The target is DhaM, the phosphotransferase subunit of the PTS-dependent dihydroxyacetone kinase from Lactococcus lactis subsp. lactis.

Target sequence: MTYGIVIVSHSPEIASGLKKLIREVAKNISLTAIGGLENGEIGTSFDRVMNAIEENEADNLLTFFDLGSARMNLDLVSEMTDKELTIFNVPLIEGAYTASALLEAGATFEAIKEQLEKMLIEK

Starting antibody Fv, numbered sequentially along each chain: VH: QVQLVQSGAEVKKPGASVKVSCKASGYITPKLRIHWVRQAPGQGLEWMGYIVVAVGWTKYNEKFRGKATMTSDTSASTAYMELSSLRSDDTAVYYCARRSETGIALAYWGQGTTVTVSS VL: DIVMTQSPSTLSASVGDRVTITCKASQDVLDSLAWYQQKPGKAPKLLISDATILQSGVPSRFSGSGSGTEFTLTISSLQPDDFATYFCQQYRRTPWTFGQGTKLEIK

This is the structural model for those sequences.
């Protein structure tokens, strides 16, 4: 089984910045990050989220998002993709960073989930 | 029984356009994807892209972006591919294909639609 | 794009021969590799998926092996029905790409 990380933000700048931050500690993981609408404005789009999921090389994706409407697009994409998605209700930066660092270090999916459970929030 | 049925052969002049259809039947899900694959005479197979029929989301092989436009009609479980500004090197058999329930590979293929572009 | 290179391009063999066709990927495709058979005027037929999984209705004389970048299709005892063109194809990354084909001819 292959595992990867997907970041979905309403902001292109948040998505790209978080990807850059994560790459400092997780150079080898499968990671895609998307933010904003097609025109670069704040928001999320089904098509861009679908692209981030489908272009990620891994088959099992740990997904992280900033705000609730991004969750709605992730839910819809999970119905349309052949990949296995897990959507975490955790702080975007802390959650994605922690999961990515653990994945780079070879942690199991169950170990990653256990760490993320300590961070759960309402979104 | 899973089946893909394509529209009939077309003969076109350079500069025209053509729209090929592919109707899926048998096992249909919201995840249904129709792939398009071309084969020029005496040549190999080229993947052109796919469409997710239910939502119209497309992924193109960049080689064919601008040449091919994929659309769908969800209520008819039908995918379409339009080729624009036809040239003689667009002469080929165009196949639609899809996966099985259990694998990603293209298990089911349409019969092919021959498009001939000649002056 | 991941380039798929088949060898040989043409293979002559006799009924009963053991035949091996190879496929090399320019990048790691894990097990996301299929083999197709195509006869003149017909659509390709899926033989093998996930590098090694024989498709329903395909004779057991067909087998696939390999992973990563090198893959093999083997026909253990060639039958008259097996003279065709064979393609490998990766589906690990878009664009999906096919090998150039191997034409298997009667000797």
């Amino acid at each position: 089984m292959t595992y990867g990380i997907v970041i979905v933000s309403h902001s292109p700048e948040i998505a790209s910045g978080l990807k850059k931050l994560i790459r400092e500690v997780a150079k080898n993981i499968s990671l895609t990050a998307i933010g904003g609408l097609e025109n670069g404005e704040i928001g999320t789009s089904f098509d861009r989220v679908m692209n981030a999921i489908e272009e990620n090389e891994a088959d099992n994706l740990l997904t992280f998002f900033d705000l609730g409407s991004a969750r709605m697009n992730l839910d819809l994409v999970s119905e349309m993709t052949d990949k296995e998605l897990t959507i975490f209700n955790v702080p975007l930066i802390e959650g994605a960073y922690t999961a990515s660092a653990l994945l780079e270090a070879g942690a199991t999916f169950e170990a990653i989930k256990e760490q993320l459970e300590k961070m759960l929030i309402e979104k | 029984q899973v089946q893909l049925v394509q529209s009939g052969a077309e003969v076109k002049k350079p500069g025209a356009s053509v729209k090929v259809s592919c109707k899926a039947s048998g096992y249909i899900t919201p995840k249904l994807r129709i792939h398009w694959v071309r084969q020029a005479p005496g040549q190999g197979l080229e993947w052109m892209g796919y469409i997710v029929v239910a939502v119209g989301w497309t992924k193109y092989n960049e080689k064919f972006r601008g040449k091919a436009t994929m659309t769908s009609d969800t209520s008819a479980s039908t995918a379409y591919m339009e080729l624009s500004s036809l040239r003689s090197d667009d002469t080929a058999v165009y196949y639609c294909a899809r996966r099985s329930e259990t694998g990603i590979a293209l298990a089911y293929w349409g019969q092919g639609t021959t498009v001939t572009v000649s002056s | 794009d991941i380039v798929m290179t088949q060898s040989p391009s043409t293979l002559s063999a006799s009924v009963g021969d053991r035949v091996t066709i190879t496929c090399k990927a320019s990048q790691d495709v894990l097990d996301s590799l299929a083999w197709y058979q195509q006869k003149p005027g017909k659509a390709p037929k899926l033989l093998i998926s996930d590098a090694t999984i024989l498709q329903s209705g395909v004779p057991s004389r067909f087998s696939g092996s390999g992973s990563g970048t090198e893959f093999t299709l083997t026909i253990s005892s060639l039958q008259p029905d097996d003279f065709a063109t064979y393609f490998c194809q990766q589906y690990r990354r878009t664009p999906w790409t096919f090998g150039q084909g191997t034409k298997l001819e009667i000797k």

Every structure and outcome here is a computed prediction, and none has been measured in a binding experiment.

## Heavy P30F

Q: Heavy Pro30, in CDR-H1 of the starting reference, only grazes target Met80. What does P30F do?

A: Predicted affinity decreases, and the reference stays. Phe30 rests against target Glu79, but neighboring heavy Lys31 loses its contacts with target Met80 and Thr81. The bulky ring may gain its contact by displacing the loop.

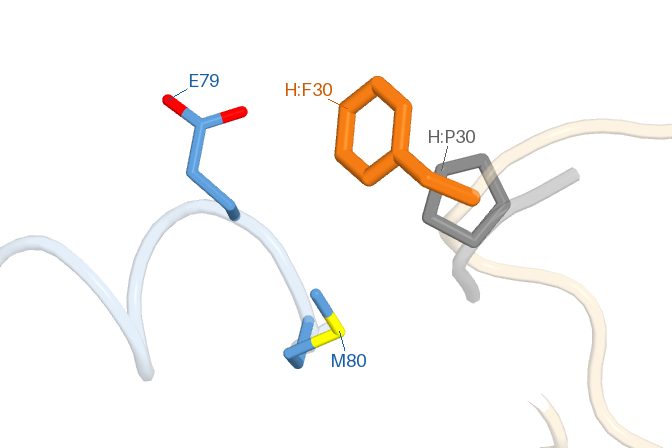
Heavy P30F near target Glu79 and Met80, with the old side chain gray, the new one orange and target residues blue. The close-ups each come from a single predicted structure, whose polar contacts are dashed; the discussion ignores those that don't recur across predictions.

## Heavy K31H

Q: Heavy Lys31 lies along target Glu79, Met80 and Thr81, hydrogen-bonding to the Thr81 backbone. How does K31H fare?

A: The modelled interaction gets much weaker, and the antibody has no reliable placement. Histidine, shorter and mostly neutral, probably cannot match lysine's reach and charge at this acidic helix end.

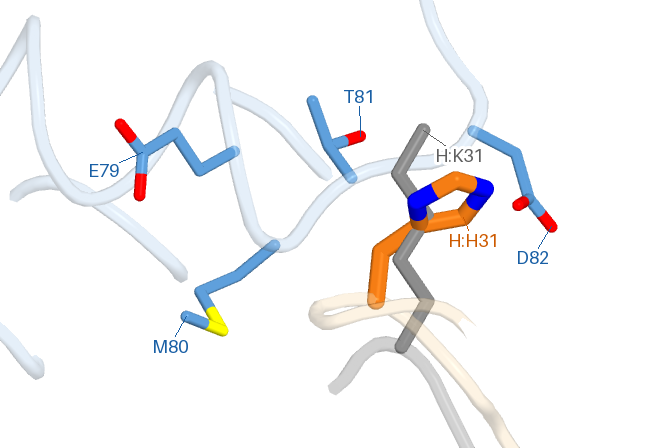
Heavy K31H with target Glu79, Met80, Thr81 and Asp82.

## Heavy K59Q

Q: Heavy Lys59, in CDR-H2, forms a salt bridge with target Glu55. What happens with K59Q?

A: The substitution is predicted to destabilize the complex severely, leaving its geometry uncertain. Glutamine can hydrogen-bond but is neutral, which suggests that the positive charge matters here.

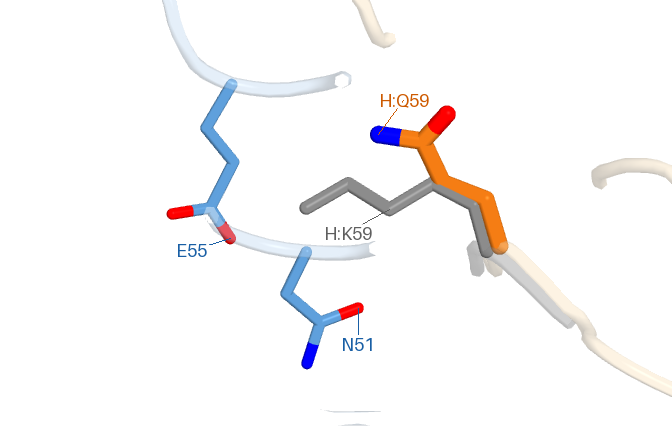
Heavy K59Q with target Asn51 and Glu55.

## Heavy R33W

Q: Heavy Arg33, in CDR-H1, pairs with the charge of target Glu54. What is the effect of R33W?

A: Predicted affinity decreases sharply, and no trustworthy arrangement emerges. Tryptophan cannot form the salt bridge, and its rigid ring may fit poorly where arginine can bend.

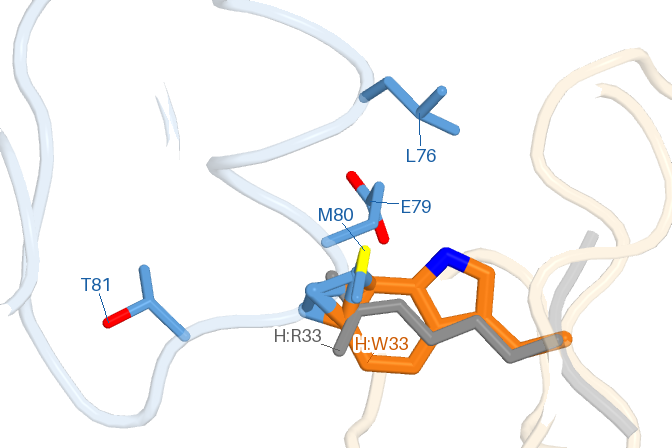
Heavy R33W with target Leu76, Glu79, Met80 and Thr81, the old binder overlaid on the new pose.

## Heavy W57F

Q: Heavy Trp57, in CDR-H2, covers Phe46, Asp47, Met50, Asn51 and Glu54 on a target helix and hydrogen-bonds to the Asp47 backbone. What does W57F bring?

A: The modelled interaction gets stronger, and this mutant becomes the reference. Phe57 keeps only the packing against target Asp47, Met50 and Asn51, and heavy Lys31 stops packing against target Thr81. These losses do not explain the gain, though a smaller ring may sit more comfortably on the helix.

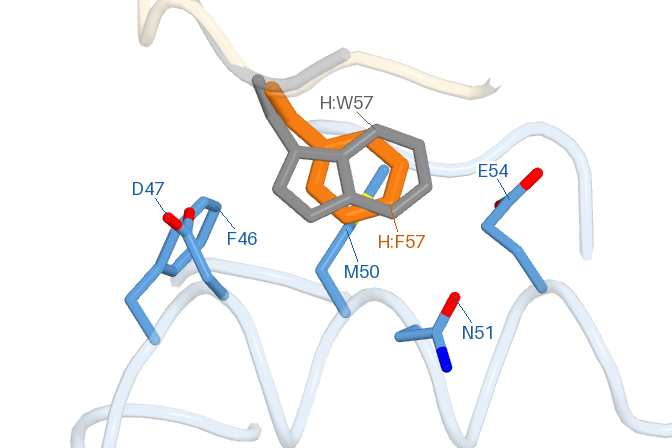
Heavy W57F with target Phe46, Asp47, Met50, Asn51 and Glu54.

## Heavy R99K + light D31K + light P95R

Q: Heavy Arg99, in CDR-H3, lies against target Asp82 in a salt bridge, while light Asp31 and Pro95 make no consistent target contact. What follows from R99K + D31K + P95R?

A: Predicted affinity increases, and all three substitutions enter the reference. Heavy Lys99 keeps both interactions with target Asp82, and neither new light residue gains a steady contact. The added positive charge may suit this acidic surface at a distance, but no single substitution can be credited.

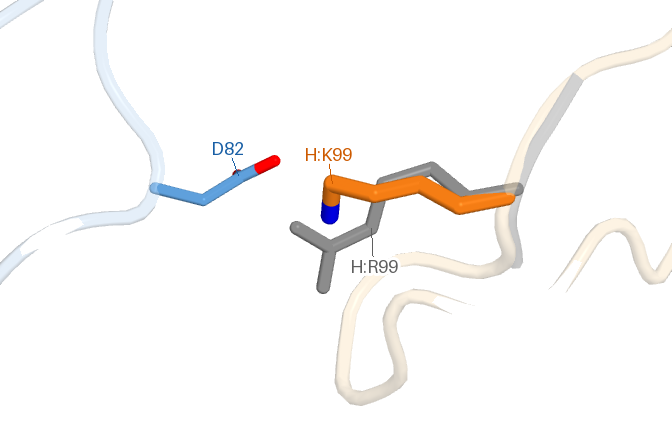
Heavy R99K with target Asp82.

## Heavy P30K + heavy A54P + light T94S

Q: Heavy Pro30 grazes target Met80, heavy Ala54 has no steady partner, and light Thr94 hydrogen-bonds to the backbone of target Glu54. How does P30K + A54P + T94S compare?

A: The trio is predicted to stabilize the complex slightly and is carried forward. Heavy Lys30 still just brushes target Met80, heavy Pro54 packs against it, and light Ser94 only skims target Glu54 and Glu55. Heavy Lys31 gains a salt bridge to target Asp82, while heavy Lys59 loses a hydrogen bond to target Asn51. The gains may narrowly outweigh the losses, though the substitutions' contributions cannot be separated.

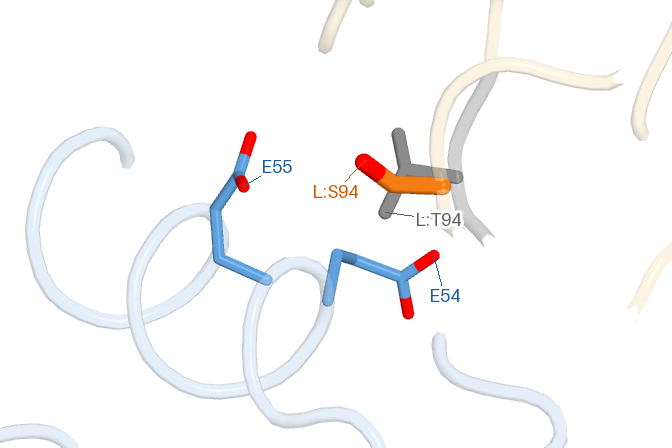
Light T94S with target Glu54 and Glu55.

## Light R93K

Q: Light Arg93, in CDR-L3, rests against Glu57 in a target loop and forms a salt bridge with it. What does R93K do?

A: Predicted affinity decreases steeply. Lys93 retains both contacts, and light Arg92 also bridges to target Glu57, so the local contacts offer no explanation. Elsewhere, heavy Lys31 loses target Met80 and Asp82, and heavy Arg33 loses its hydrogen bond to the Met80 backbone. The shorter lysine may shift how the whole antibody sits.

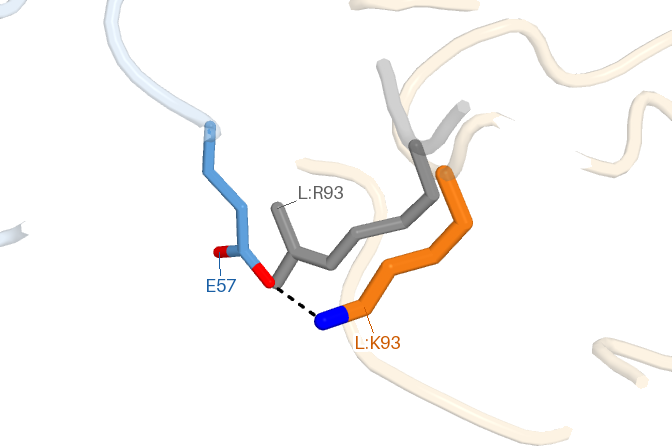
Light R93K with target Glu57.

## Heavy R33W revisited

Q: In the current reference, heavy Arg33 both bridges to target Glu54 and hydrogen-bonds to the target Met80 backbone. How does R33W behave in this setting?

A: Again the modelled interaction gets far weaker, without a dependable structure. The same result in two backgrounds points to a need for arginine's charge or shape.

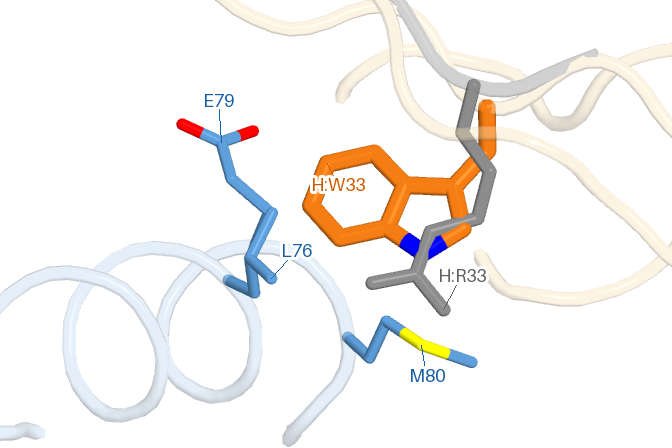
Heavy R33W with target Leu76, Glu79 and Met80, the old binder overlaid on the new pose.

## Heavy S100D + light S32N + light Y91R

Q: Heavy Ser100, light Ser32 and light Tyr91 are CDR residues without steady target contacts. What comes of S100D + S32N + Y91R?

A: The combination is predicted to destabilize the complex. None of the new residues engages the target. Heavy Phe57 gains contact with target Glu54, but heavy Pro54 and Val55 leave target Met80, and heavy Lys31 loses its hydrogen bond to target Thr81. The effect seems indirect, perhaps through altered loop shapes, and cannot be assigned to one substitution.

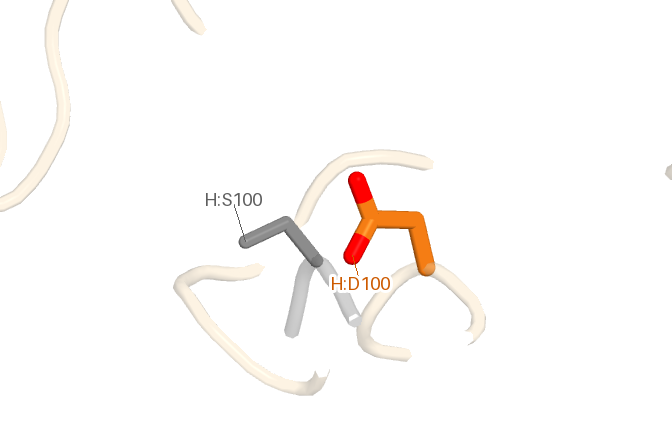
Heavy S100D, with no target residue near enough to draw.

## Heavy V55W + heavy K59T + light R93K

Q: Heavy Val55 nestles against target Phe46 and Met80, while heavy Lys59 and light Arg93 pair with target Glu55 and Glu57, respectively. What happens with V55W + K59T + R93K?

A: A large decrease in predicted affinity follows, and the binding mode is unresolved. R93K alone is already costly, as is another neutral residue at heavy position 59, so this mutant says little about V55W itself.

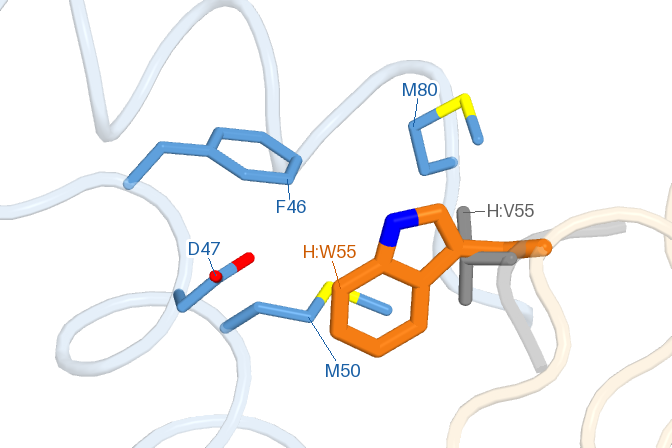
Heavy V55W with target Phe46, Asp47, Met50 and Met80, the old binder overlaid on the new pose.

## Heavy F57W

Q: Heavy Phe57 sits on target Asp47, Met50 and Asn51. What does restoring tryptophan with F57W do?

A: The modelled interaction gets much weaker. Trp57 recovers its original contacts, but heavy Lys31 loses its bonds to target Thr81 and Asp82, and heavy Arg33 its bond to target Met80. Accommodating the larger ring appears to cost CDR-H1 its polar contacts.

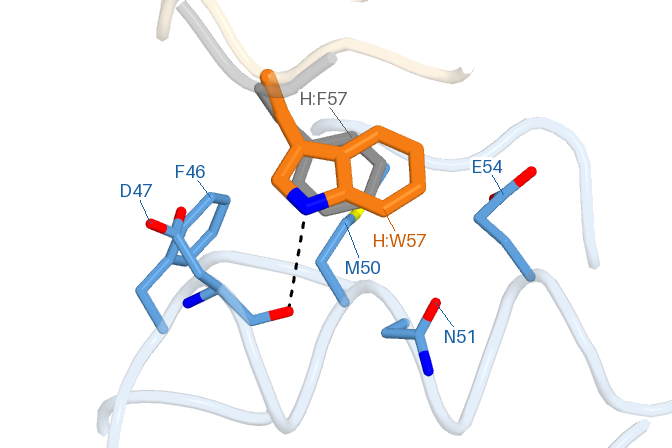
Heavy F57W with target Phe46, Asp47, Met50, Asn51 and Glu54.

## Heavy P54A + heavy F57W + light S94T

Q: Heavy Pro54 touches target Met80, heavy Phe57 lies on the target helix, and light Ser94 skims target Glu54 and Glu55. How does the reversion P54A + F57W + S94T fare?

A: Predicted affinity decreases. Heavy Trp57 and light Thr94 regain their hydrogen bonds to the target backbone. Heavy Lys30 picks up target Met80, but heavy Lys31, Val52 and Ala54 lose it, and Lys31 also loses target Asp82. F57W plausibly contributes, although the drop is smaller than with that substitution alone.

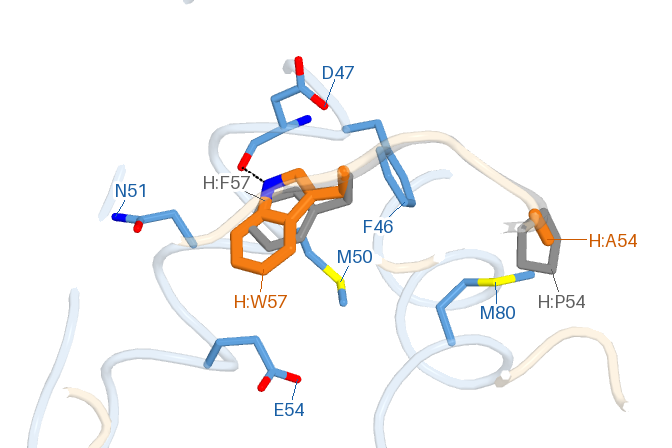
Heavy F57W + P54A with target Phe46, Asp47, Met50, Asn51, Glu54 and Met80.

## Light R93Y

Q: Light Arg93 meets target Glu57 through packing and a salt bridge. What is the effect of R93Y?

A: Tyrosine is predicted to destabilize the complex greatly, and the contacts cannot be read reliably. Together with R93K, this suggests that the site needs arginine's reach or broad guanidinium group as well as its charge.

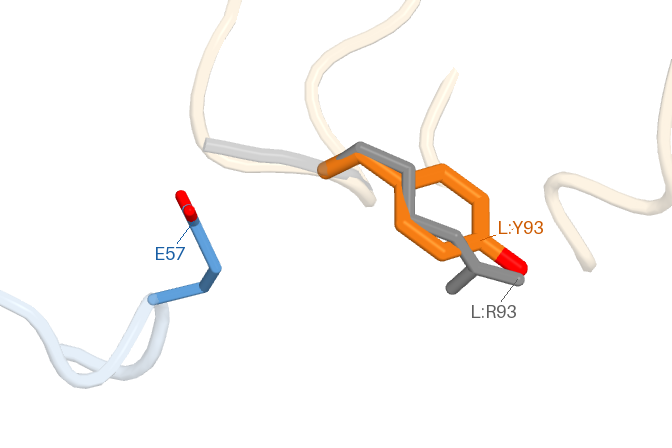
Light R93Y with target Glu57, the old binder overlaid on the new pose.

## Heavy K99Y

Q: Heavy Lys99 lies against target Asp82 and pairs with its charge. What does K99Y do?

A: The modelled interaction gets far weaker, with no convincing docked position. Both arginine and lysine form the salt bridge, so lost charge is a likely cause, though the ring's bulk could also matter.

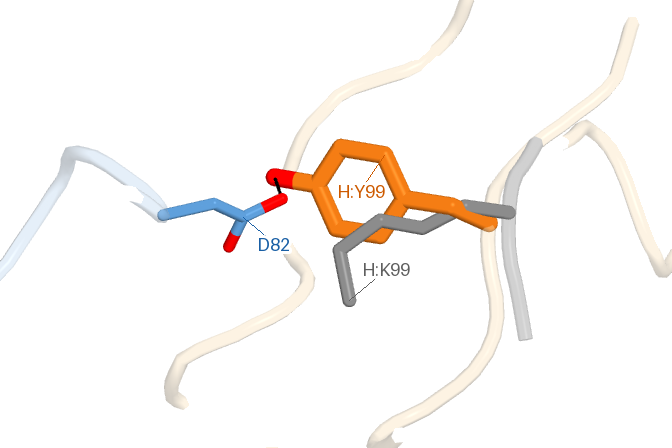
Heavy K99Y with target Asp82.

## Heavy K99N

Q: What if K99N replaces heavy Lys99, the partner of target Asp82, with a small polar residue?

A: Predicted affinity again decreases sharply, and the placement is uncertain. With both large and small neutral residues disfavored, a long, positively charged side chain looks like the requirement.

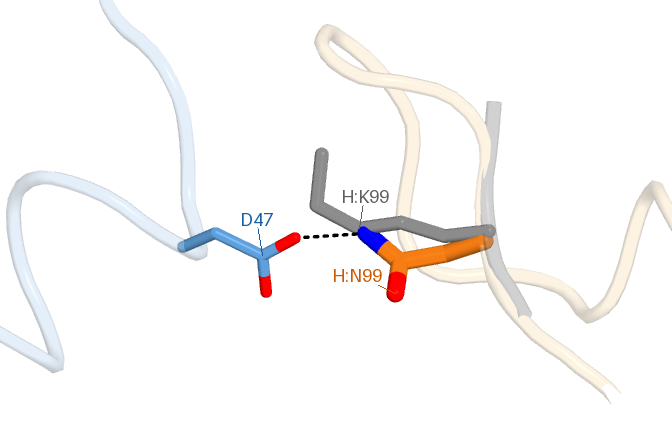
Heavy K99N with target Asp47, the old binder overlaid on the new pose.

## Heavy K99N + heavy S100G + light S94T

Q: Heavy Lys99 bridges to target Asp82, heavy Ser100 has no steady partner, and light Ser94 brushes target Glu54 and Glu55. How does K99N + S100G + S94T compare?

A: This mutant is predicted to destabilize the complex severely and gives no reliable structure. K99N could account for that alone, and the accompanying substitutions do not rescue it.

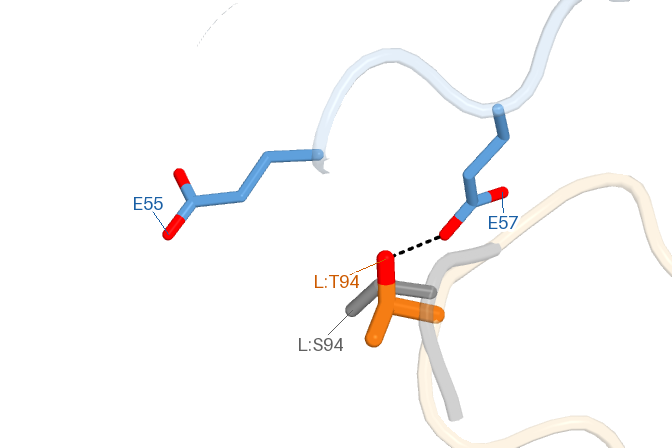
Light S94T with target Glu55 and Glu57, the old binder overlaid on the new pose.

## Heavy P54V

Q: Heavy Pro54, in CDR-H2, leans on target Met80. What happens with P54V?

A: Predicted affinity is essentially unchanged, and the reference keeps proline. Val54 makes no steady contact, heavy Lys31 loses target Met80 and Asp82, and heavy Arg33 loses its bond to Met80. Meanwhile, heavy Lys30 settles against target Glu79 and Met80, and heavy Lys59 hydrogen-bonds to target Asn51. These changes may roughly cancel.

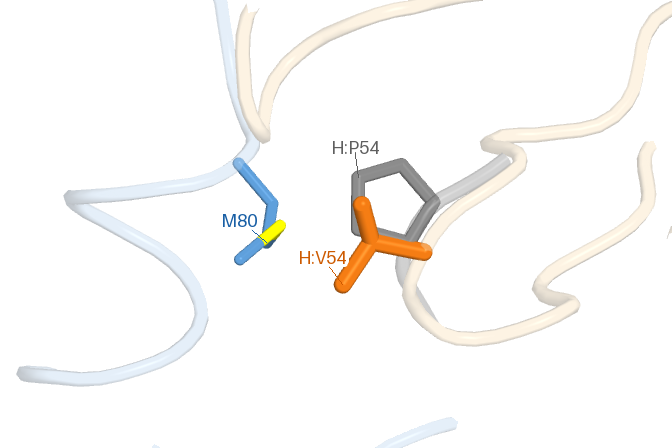
Heavy P54V with target Met80.

## What the predictions favor

The best design is the reference established by P30K + A54P + T94S. In all, it carries heavy P30K + A54P + W57F + R99K and light D31K + T94S + P95R. Its modelled interaction is far stronger than the starting antibody's, and its interface is predicted with moderate confidence.

Final sequence: VH: QVQLVQSGAEVKKPGASVKVSCKASGYITKKLRIHWVRQAPGQGLEWMGYIVVPVGFTKYNEKFRGKATMTSDTSASTAYMELSSLRSDDTAVYYCARKSETGIALAYWGQGTTVTVSS VL: DIVMTQSPSTLSASVGDRVTITCKASQDVLKSLAWYQQKPGKAPKLLISDATILQSGVPSRFSGSGSGTEFTLTISSLQPDDFATYFCQQYRRSRWTFGQGTKLEIK

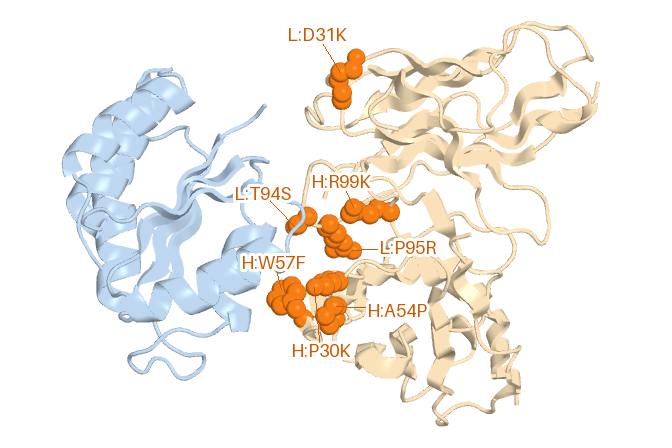
The whole final complex, with the target pale blue, the binder pale orange and side chains that differ from the start as orange spheres.

Against this acidic face of DhaM, the predictions favor long, positively charged side chains. Heavy Arg33 pairs with target Glu54, heavy Lys59 with target Glu55, and heavy Lys31 and Lys99 with target Asp82. Light Arg93 pairs with target Glu57. Either basic residue can form the bridge at heavy position 99, whereas light position 93 strongly prefers arginine. Light Arg92 bridges to target Asp59 and heavy Tyr50 hydrogen-bonds to target Glu54, though no mutant tests either.

Beside these charges, the favored design places compact nonpolar residues. Heavy Val52, Pro54 and Val55 gather around target Met80, with valine also tolerated at position 54. At heavy position 57, phenylalanine is preferred to tryptophan even though it touches less of the target helix.

The predictions argue against neutral replacements at heavy positions 31, 33, 59 and 99 or light position 93, and against bulkier rings, such as heavy Phe30 or Trp57, whose added contacts come with losses elsewhere in the interface.